# Mutating a minibinder against the DASH subunit Dad3

The target was Dad3 from Schizosaccharomyces pombe, a subunit of the DASH complex, which helps couple kinetochores to microtubules. The site lay mainly along its helices and included both hydrophobic and polar side chains.

Target sequence: MSLEEKRALQNQILAEYANLASNLETLVKVLQDMVYNPSNNILDSLRDLEKEVGLVYTLYKASVWAILADLENNQEGKSGMFQDES

Starting minibinder, 63 residues: MLYRIKREIDEIAEESGNSPEAQELQKIIKKVIKIFEKMKRKTEKYPEVEEIMRPFLILAANN

Backbone model:
Amino acid sequence: MSLEEKRALQNQILAEYANLASNLETLVKVLQDMVYNPSNNILDSLRDLEKEVGLVYTLYKASVWAILADLENNQEGKSGMFQDES
Amino acid sequence: MLYRIKREIDEIAEESGNSPEAQELQKIIKKVIKIFEKMKRKTEKYPEVEEIMRPFLILAANN
Repeated sequence: MSLEEKRALQNQILAEYANLASNLETLVKVLQDMVYNPSNNILDSLRDLEKEVGLVYTLYKASVWAILADLENNQEGKSGMFQDES
Repeated sequence: MLYRIKREIDEIAEESGNSPEAQELQKIIKKVIKIFEKMKRKTEKYPEVEEIMRPFLILAANN
């Protein structure tokens, strides 16, 4: 795989990660609204589900953050004269 | 956890008599799973990213 193809694939993957994060956030919000305004007799099930989805969302954000940090480390160096000059 | 979350949402829908709220959850979780599967397939083409995402991919696909 060429460097250009690799970069394009990374950008496509990051776009899908952002899309997933947006839909997870929507799911969390809908669940939180249902827990806050319980119009159904299933509150305990909703509370358990909200906790599980919240954990998935939190872990997903951490994973995306780690990927972004790793990608930034690999793509730095455009403007720096960071050379060992001893 | 995504597939288990889907099963739990389906159970909530049955308990609620297919309420509009439960149907909204079903629609969203189906979309989340579809995006996750697309992301997984694209990540497999790029082993460096797959290695980084592996903890999340395992967590999301596992019960």

All structures and binding outcomes here were computed, not measured. Each round added mutations to the incumbent, meaning the best design so far. Mutations and unlabelled residues belong to the binder, and target residues are marked as such.

## The helices and the loop after helix 2

In round 1, E8R+K31E+Y46N made predicted binding no different. Neither the starting design nor this variant, with charge reversals in helices 1 and 2 and a loop aromatic removed, could be placed reliably on the target.

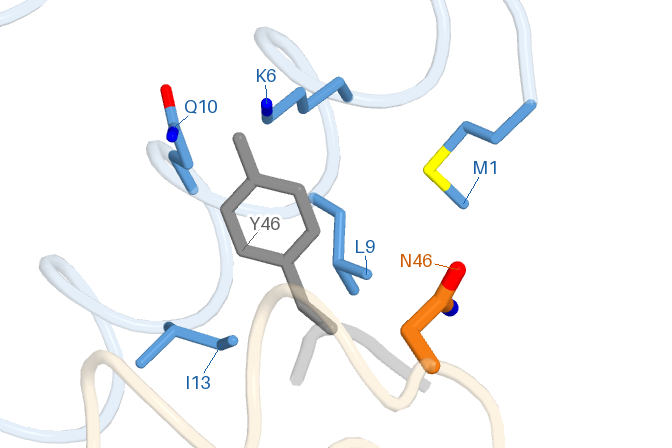
Y46N near target M1, K6, L9, Q10 and I13, with the old side chain gray, the new one orange and target residues blue. Only one of the repeated predictions is pictured each time, with dashes for its possible hydrogen bonds; a bond that most other predictions lack is treated as absent in the text.

For R7K+K31E+M39I in round 2, the predicted outcome was equally poor affinity. The binding mode was still uncertain, leaving no contacts to interpret.

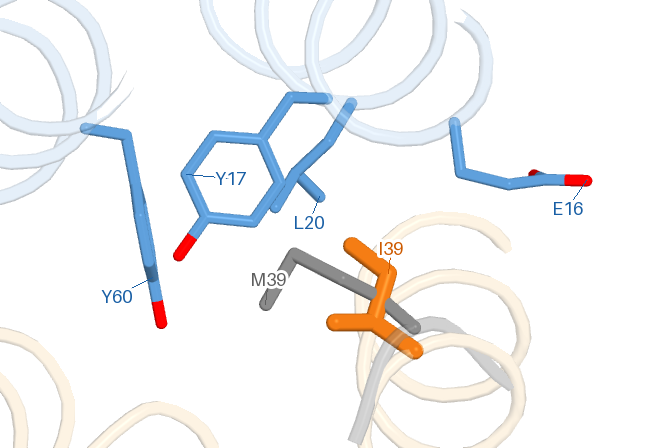
M39I beside target E16, Y17, L20 and Y60.

In the presence of I28S+I35L, round 3, modelled binding appeared unaffected. Making one helix 2 isoleucine small and polar and reshaping another gave no trustworthy complex.

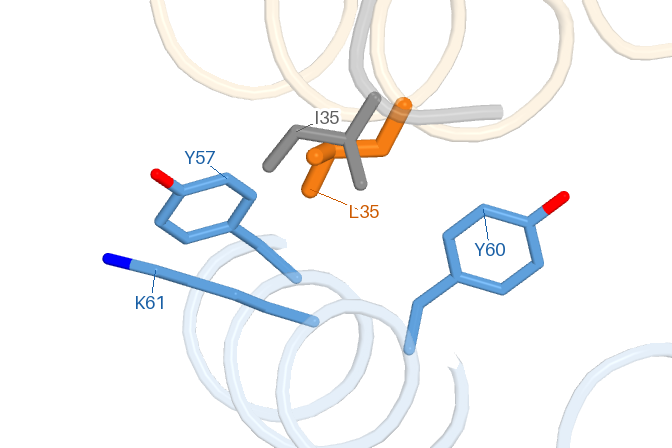
I35L near target Y57, Y60 and K61, with the old binder overlaid on the new pose.

Once E8R+M53F was introduced in round 4, the predicted interaction remained just as poor. A positive charge on helix 1 and an extra ring on helix 3 left the placement unresolved, and the starting design stayed the incumbent.

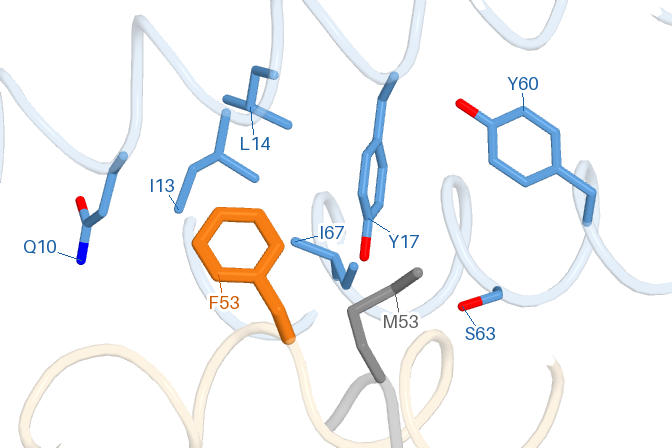
M53F among target Q10, I13, L14, Y17, Y60, S63 and I67.

The binder with M39I+K42I+I52F, round 5, was a far stronger predicted hit and became the incumbent. On helix 2, I39 lay against target E16 and Y17, and I42 against target L9, Q12 and I13. In the loop, F52 nestled among target Q10, L14, I67 and L71, while its backbone hydrogen-bonded to target Y17.

This largely hydrophobic surface plausibly suited isoleucine better than lysine at 42 and offered room for a ring at 52. No single mutation could take the credit, and M39I had not been enough with different partners in round 2.

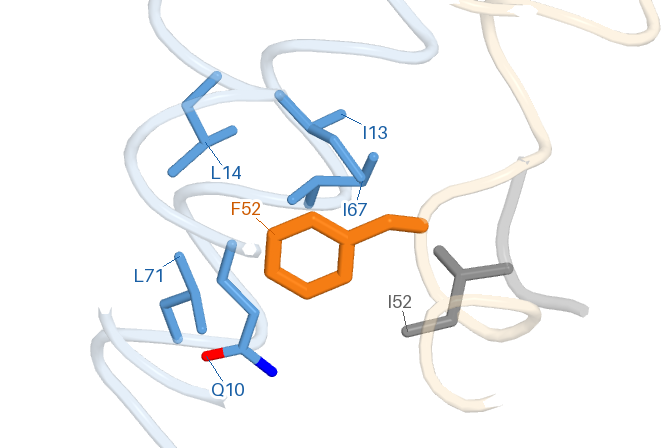
I52F among target Q10, I13, L14, I67 and L71, with the old binder overlaid on the new pose.

## Along the target's N-terminal helix

In round 6, E8Y+E24V+V49F made predicted binding weaker. Y8 rested on target L49 and E52 without the like-charge pairing of E8, and F49 added target K6 and Q10 to the valine's partners, target L9 and I13. However, V24 only grazed target V30, and I12, L25 and Y46 lost target L46, V30 and M1, respectively. The larger rings may have shifted the fit, despite some new packing elsewhere.

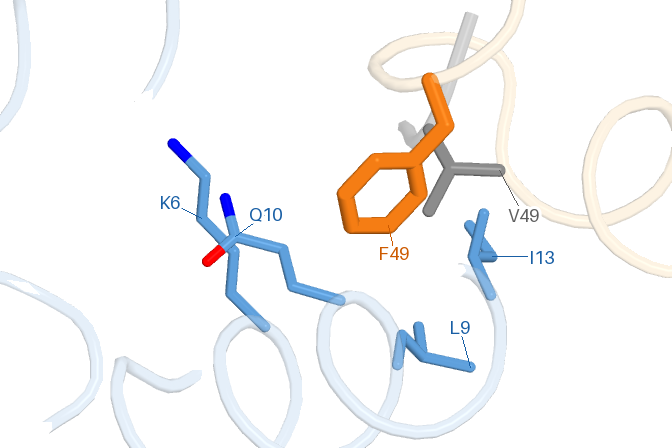
V49F beside target K6, L9, Q10 and I13.

For E24K+V32S+M53K in round 7, the predicted outcome was a gain of affinity, and all three were carried forward. K24 kept the contact with target V30, and K53 skimmed target Y17 as methionine had. S32 only brushed target L20, N23 and L24, where valine had been well packed. These contacts did not explain the gain.

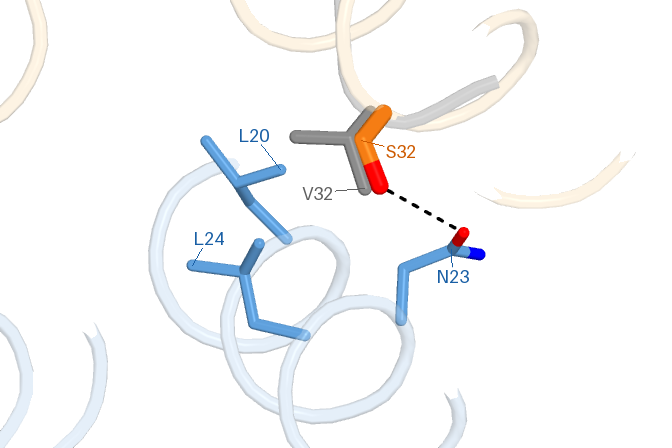
V32S facing target L20, N23 and L24.

In the presence of K31D+T43L, round 8, modelled binding appeared slightly enhanced, making this the incumbent. L43 settled against target I13, which threonine had scarcely reached, while D31 largely gave up the lysine's contact with target N23. Hydrogen bonds appeared from E51 to target Q10 and from the F56 backbone to target Y17. Leucine's longer nonpolar reach was a plausible contributor, but it was never tested alone.

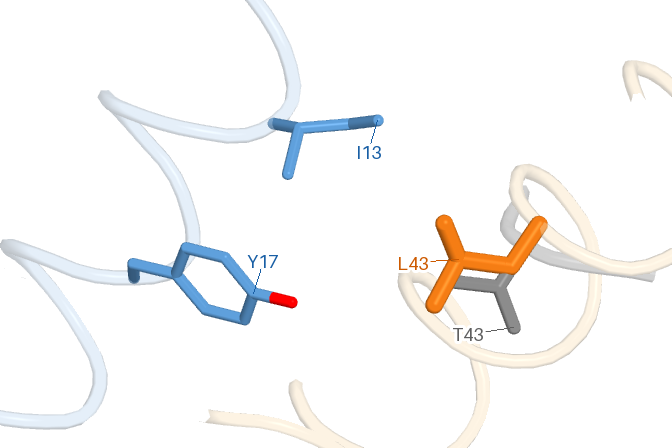
T43L next to target I13 and Y17.

## The flanks of the interface

Once M1K+E21F+F36L was introduced in round 9, the predicted interaction weakened. K1 kept target V56 but lost the methionine's contact with target E52, despite their opposite charges. F21 lay on target M34 as glutamate had, and L36 met target L20 more fully than phenylalanine. Elsewhere, S32 gained a hydrogen bond to target N23, but E51 lost its bond to target Q10 and I58 left target Y60. The losses may have outweighed the gains.

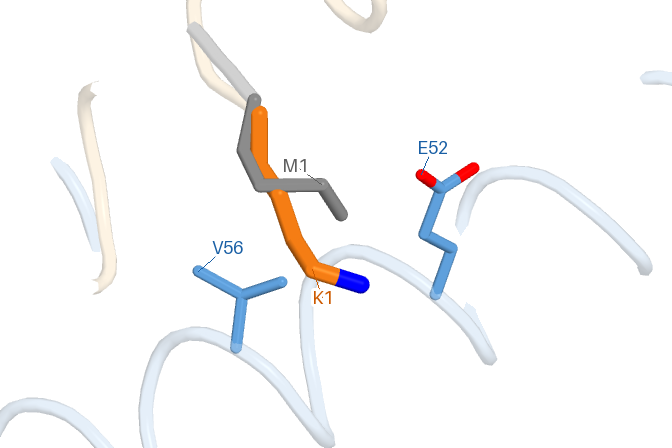
M1K near target E52 and V56.

The binder with E21D+D31E+V49L, round 10, was a comparable predicted hit and did not replace the incumbent. The acidic swaps preserved both charge and contacts, with D21 on target M34 and E31 just reaching target N23. L49 kept target L9 and exchanged target I13 for Q10, apparently at little cost.

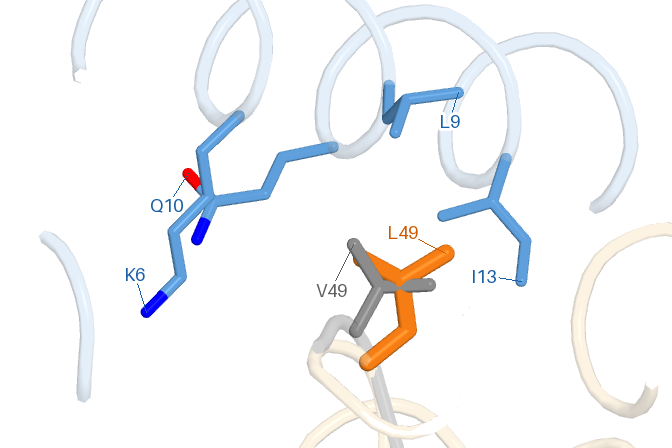
V49L beside target K6, L9, Q10 and I13.

In round 11, E8R+D31E+I58E made predicted binding weaker. R8 removed the like-charge pairing with target E52 but loosened the packing against target L49, and E31 stayed marginal at target N23. I58 had rested on target L59 and Y60, whereas E58 only grazed target L59 and S63. Loosening helices 1 and 3 together may have caused the loss.

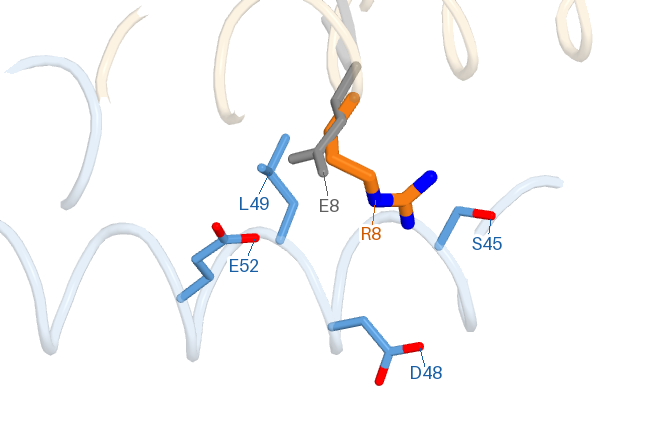
E8R facing target S45, D48, L49 and E52.

For K6A+V49L+I58E in round 12, the predicted outcome was essentially no change in affinity, so the incumbent stayed. Neither residue at 6 had a lasting target contact, and L49 again met target L9 and Q10. This time E58 hydrogen-bonded to target S63, perhaps offsetting the lost isoleucine packing. That argued against blaming round 11 on I58E alone.

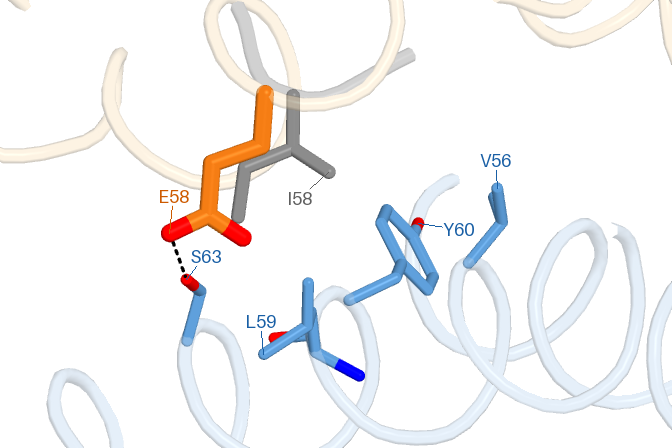
I58E near target V56, L59, Y60 and S63.

In the presence of E21D+V49L, round 13, modelled binding appeared about the same, and neither mutation was kept. D21 stayed on target M34, and L49 again traded target I13 for Q10. L25 and I28 shed some packing without a clear penalty.

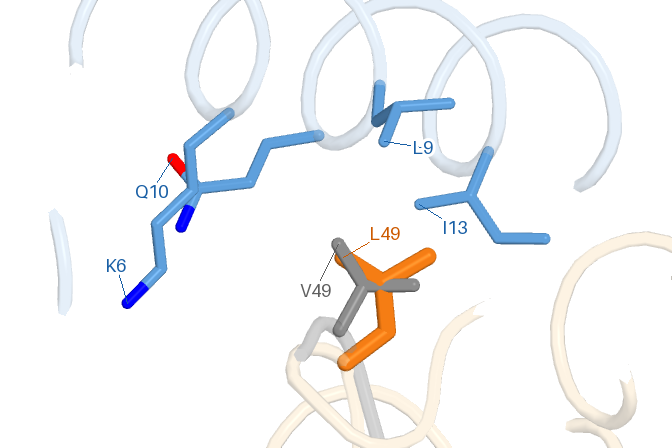
V49L with target K6, L9, Q10 and I13.

## Helix 3 and the loop leading into it

Once Y46F+P55H was introduced in round 14, the predicted interaction weakened sharply. F46 retained the tyrosine's contacts with target M1 and L9. P55 had been tucked among target Y17, Y60, S63, V64 and I67, whereas H55 lay on target A66 and I67 and hydrogen-bonded to target D70. I12 also lost target L46 and L49. The likelier cause was that histidine, larger and more polar, could not fit the proline's niche.

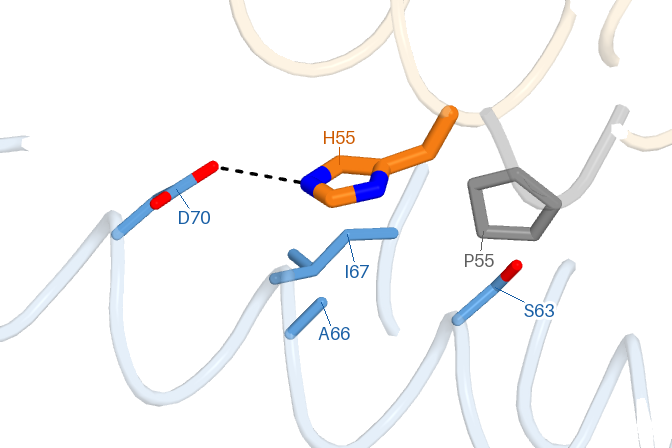
P55H near target S63, A66, I67 and D70, with the old binder overlaid on the new pose.

The binder with E8R+F36Q+K53F, round 15, was a predicted hit comparable to the incumbent, which stayed. R8 held on to target L49 here, and position 36 swapped a faint contact with target L20 for one with target Y60. F53 pressed against target Q10, I13, Y17 and I67, much more than lysine had touched. However, E51 lost its hydrogen bond to target Q10 and I42 left target Q12, possibly cancelling any benefit.

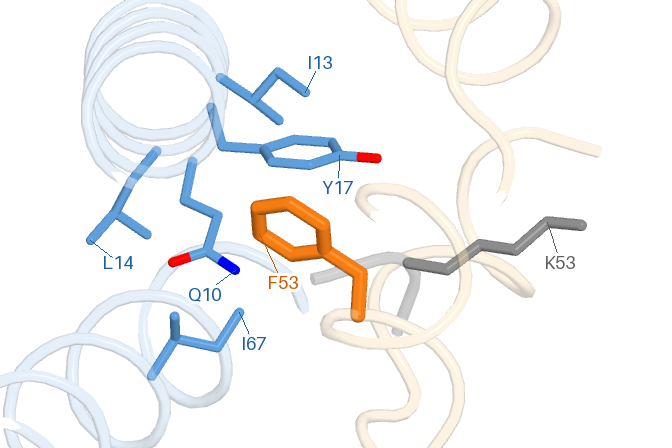
K53F among target Q10, I13, L14, Y17 and I67.

In round 16, D31H+R54Y made predicted binding little different and was not retained. H31 hydrogen-bonded to target N23, which aspartate had hardly reached. Y54 gave up the arginine's salt bridge with target D70 and leaned on target S63 and E85. Either the changes balanced, or neither polar contact mattered much.

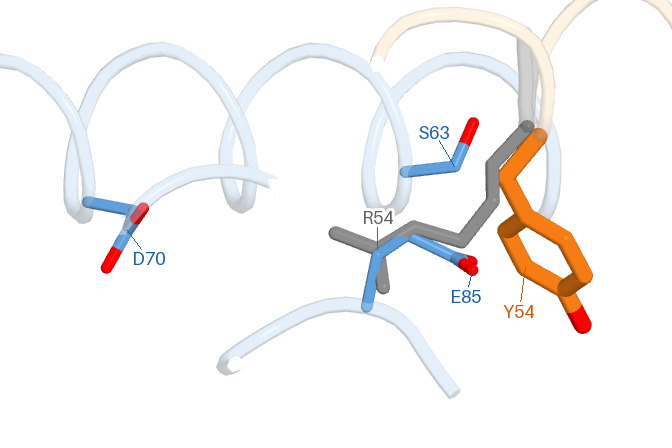
R54Y near target S63, D70 and E85.

For S32Q+F52N in round 17, the predicted outcome was a loss of affinity. Q32 reached further than serine, touching target N23 and L24 and hydrogen-bonding to the target N23 backbone. N52 kept the backbone bond to target Y17 and contact with target I67, but lost the ring's packing against target Q10, I13, L14 and L71. A small amide probably covered that hydrophobic patch poorly, though S32Q may also have contributed.

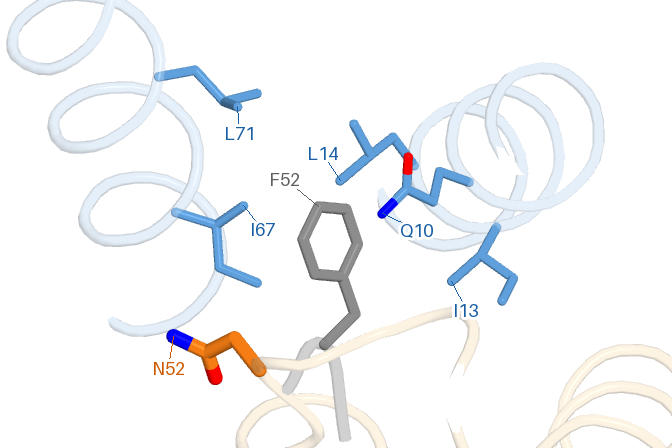
F52N among target Q10, I13, L14, I67 and L71.

In the presence of F36M+P55W, round 18, modelled binding appeared greatly diminished. M36 made only glancing contacts, much like phenylalanine. W55 lay against target S63, A66, I67 and F82, having lost the proline's hold on target Y17, Y60 and V64. Histidine had lost the same partners, suggesting that size and shape mattered more here than hydrophobicity. Proline's constraint on the backbone may have counted too.

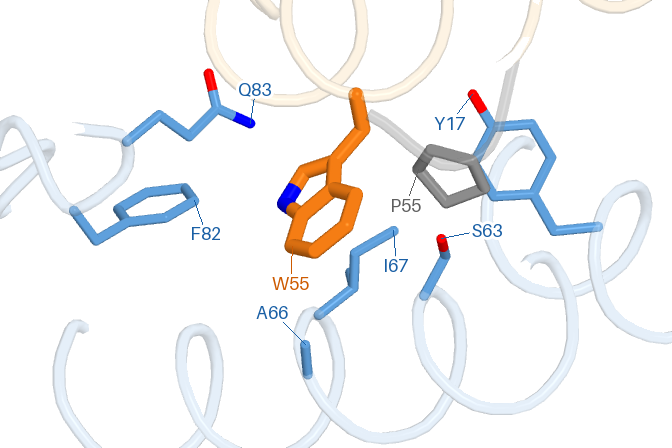
P55W near target Y17, S63, A66, I67, F82 and Q83, with the old binder overlaid on the new pose.

## The interface as a whole

The best design overall was the round 8 incumbent, predicted to bind far better than the start. It carried E24K+K31D+V32S+M39I+K42I+T43L+I52F+M53K.

Final sequence: MLYRIKREIDEIAEESGNSPEAQKLQKIIKDSIKIFEKIKRILEKYPEVEEFKRPFLILAANN

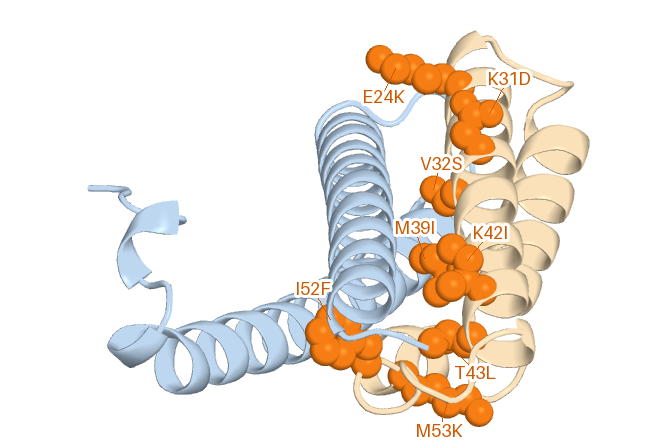
The whole final complex, with the target pale blue, the binder pale orange and side chains that differ from the start as orange spheres.

The predictions favored an aromatic ring at 52, bridging target I13 and L14 to target I67 and L71, and a compact proline at 55 among target Y17, Y60 and V64. They also favored aliphatic residues at 39, 42 and 43, facing the stretch from target Q12 to Y17. Each preference was inferred from mutations made in groups.

In the model, backbone hydrogen bonds from F52 and F56 to target Y17 and a salt bridge from K38 to target E16 supported this region. Nonpolar I5, I9, I12, L25, I28, I35 and L59 extended the interface along the helices.

The predictions allowed more freedom at 21, 31, 53 and 54, and accepted valine or leucine at 49. They most strongly disfavored designs with a bulky residue at 55, and also went against those with a small polar residue at 52 or looser packing at both 8 and 58. Overall, they favored preserving the close fit around target I13, Y17 and I67 over adding contacts at the edges.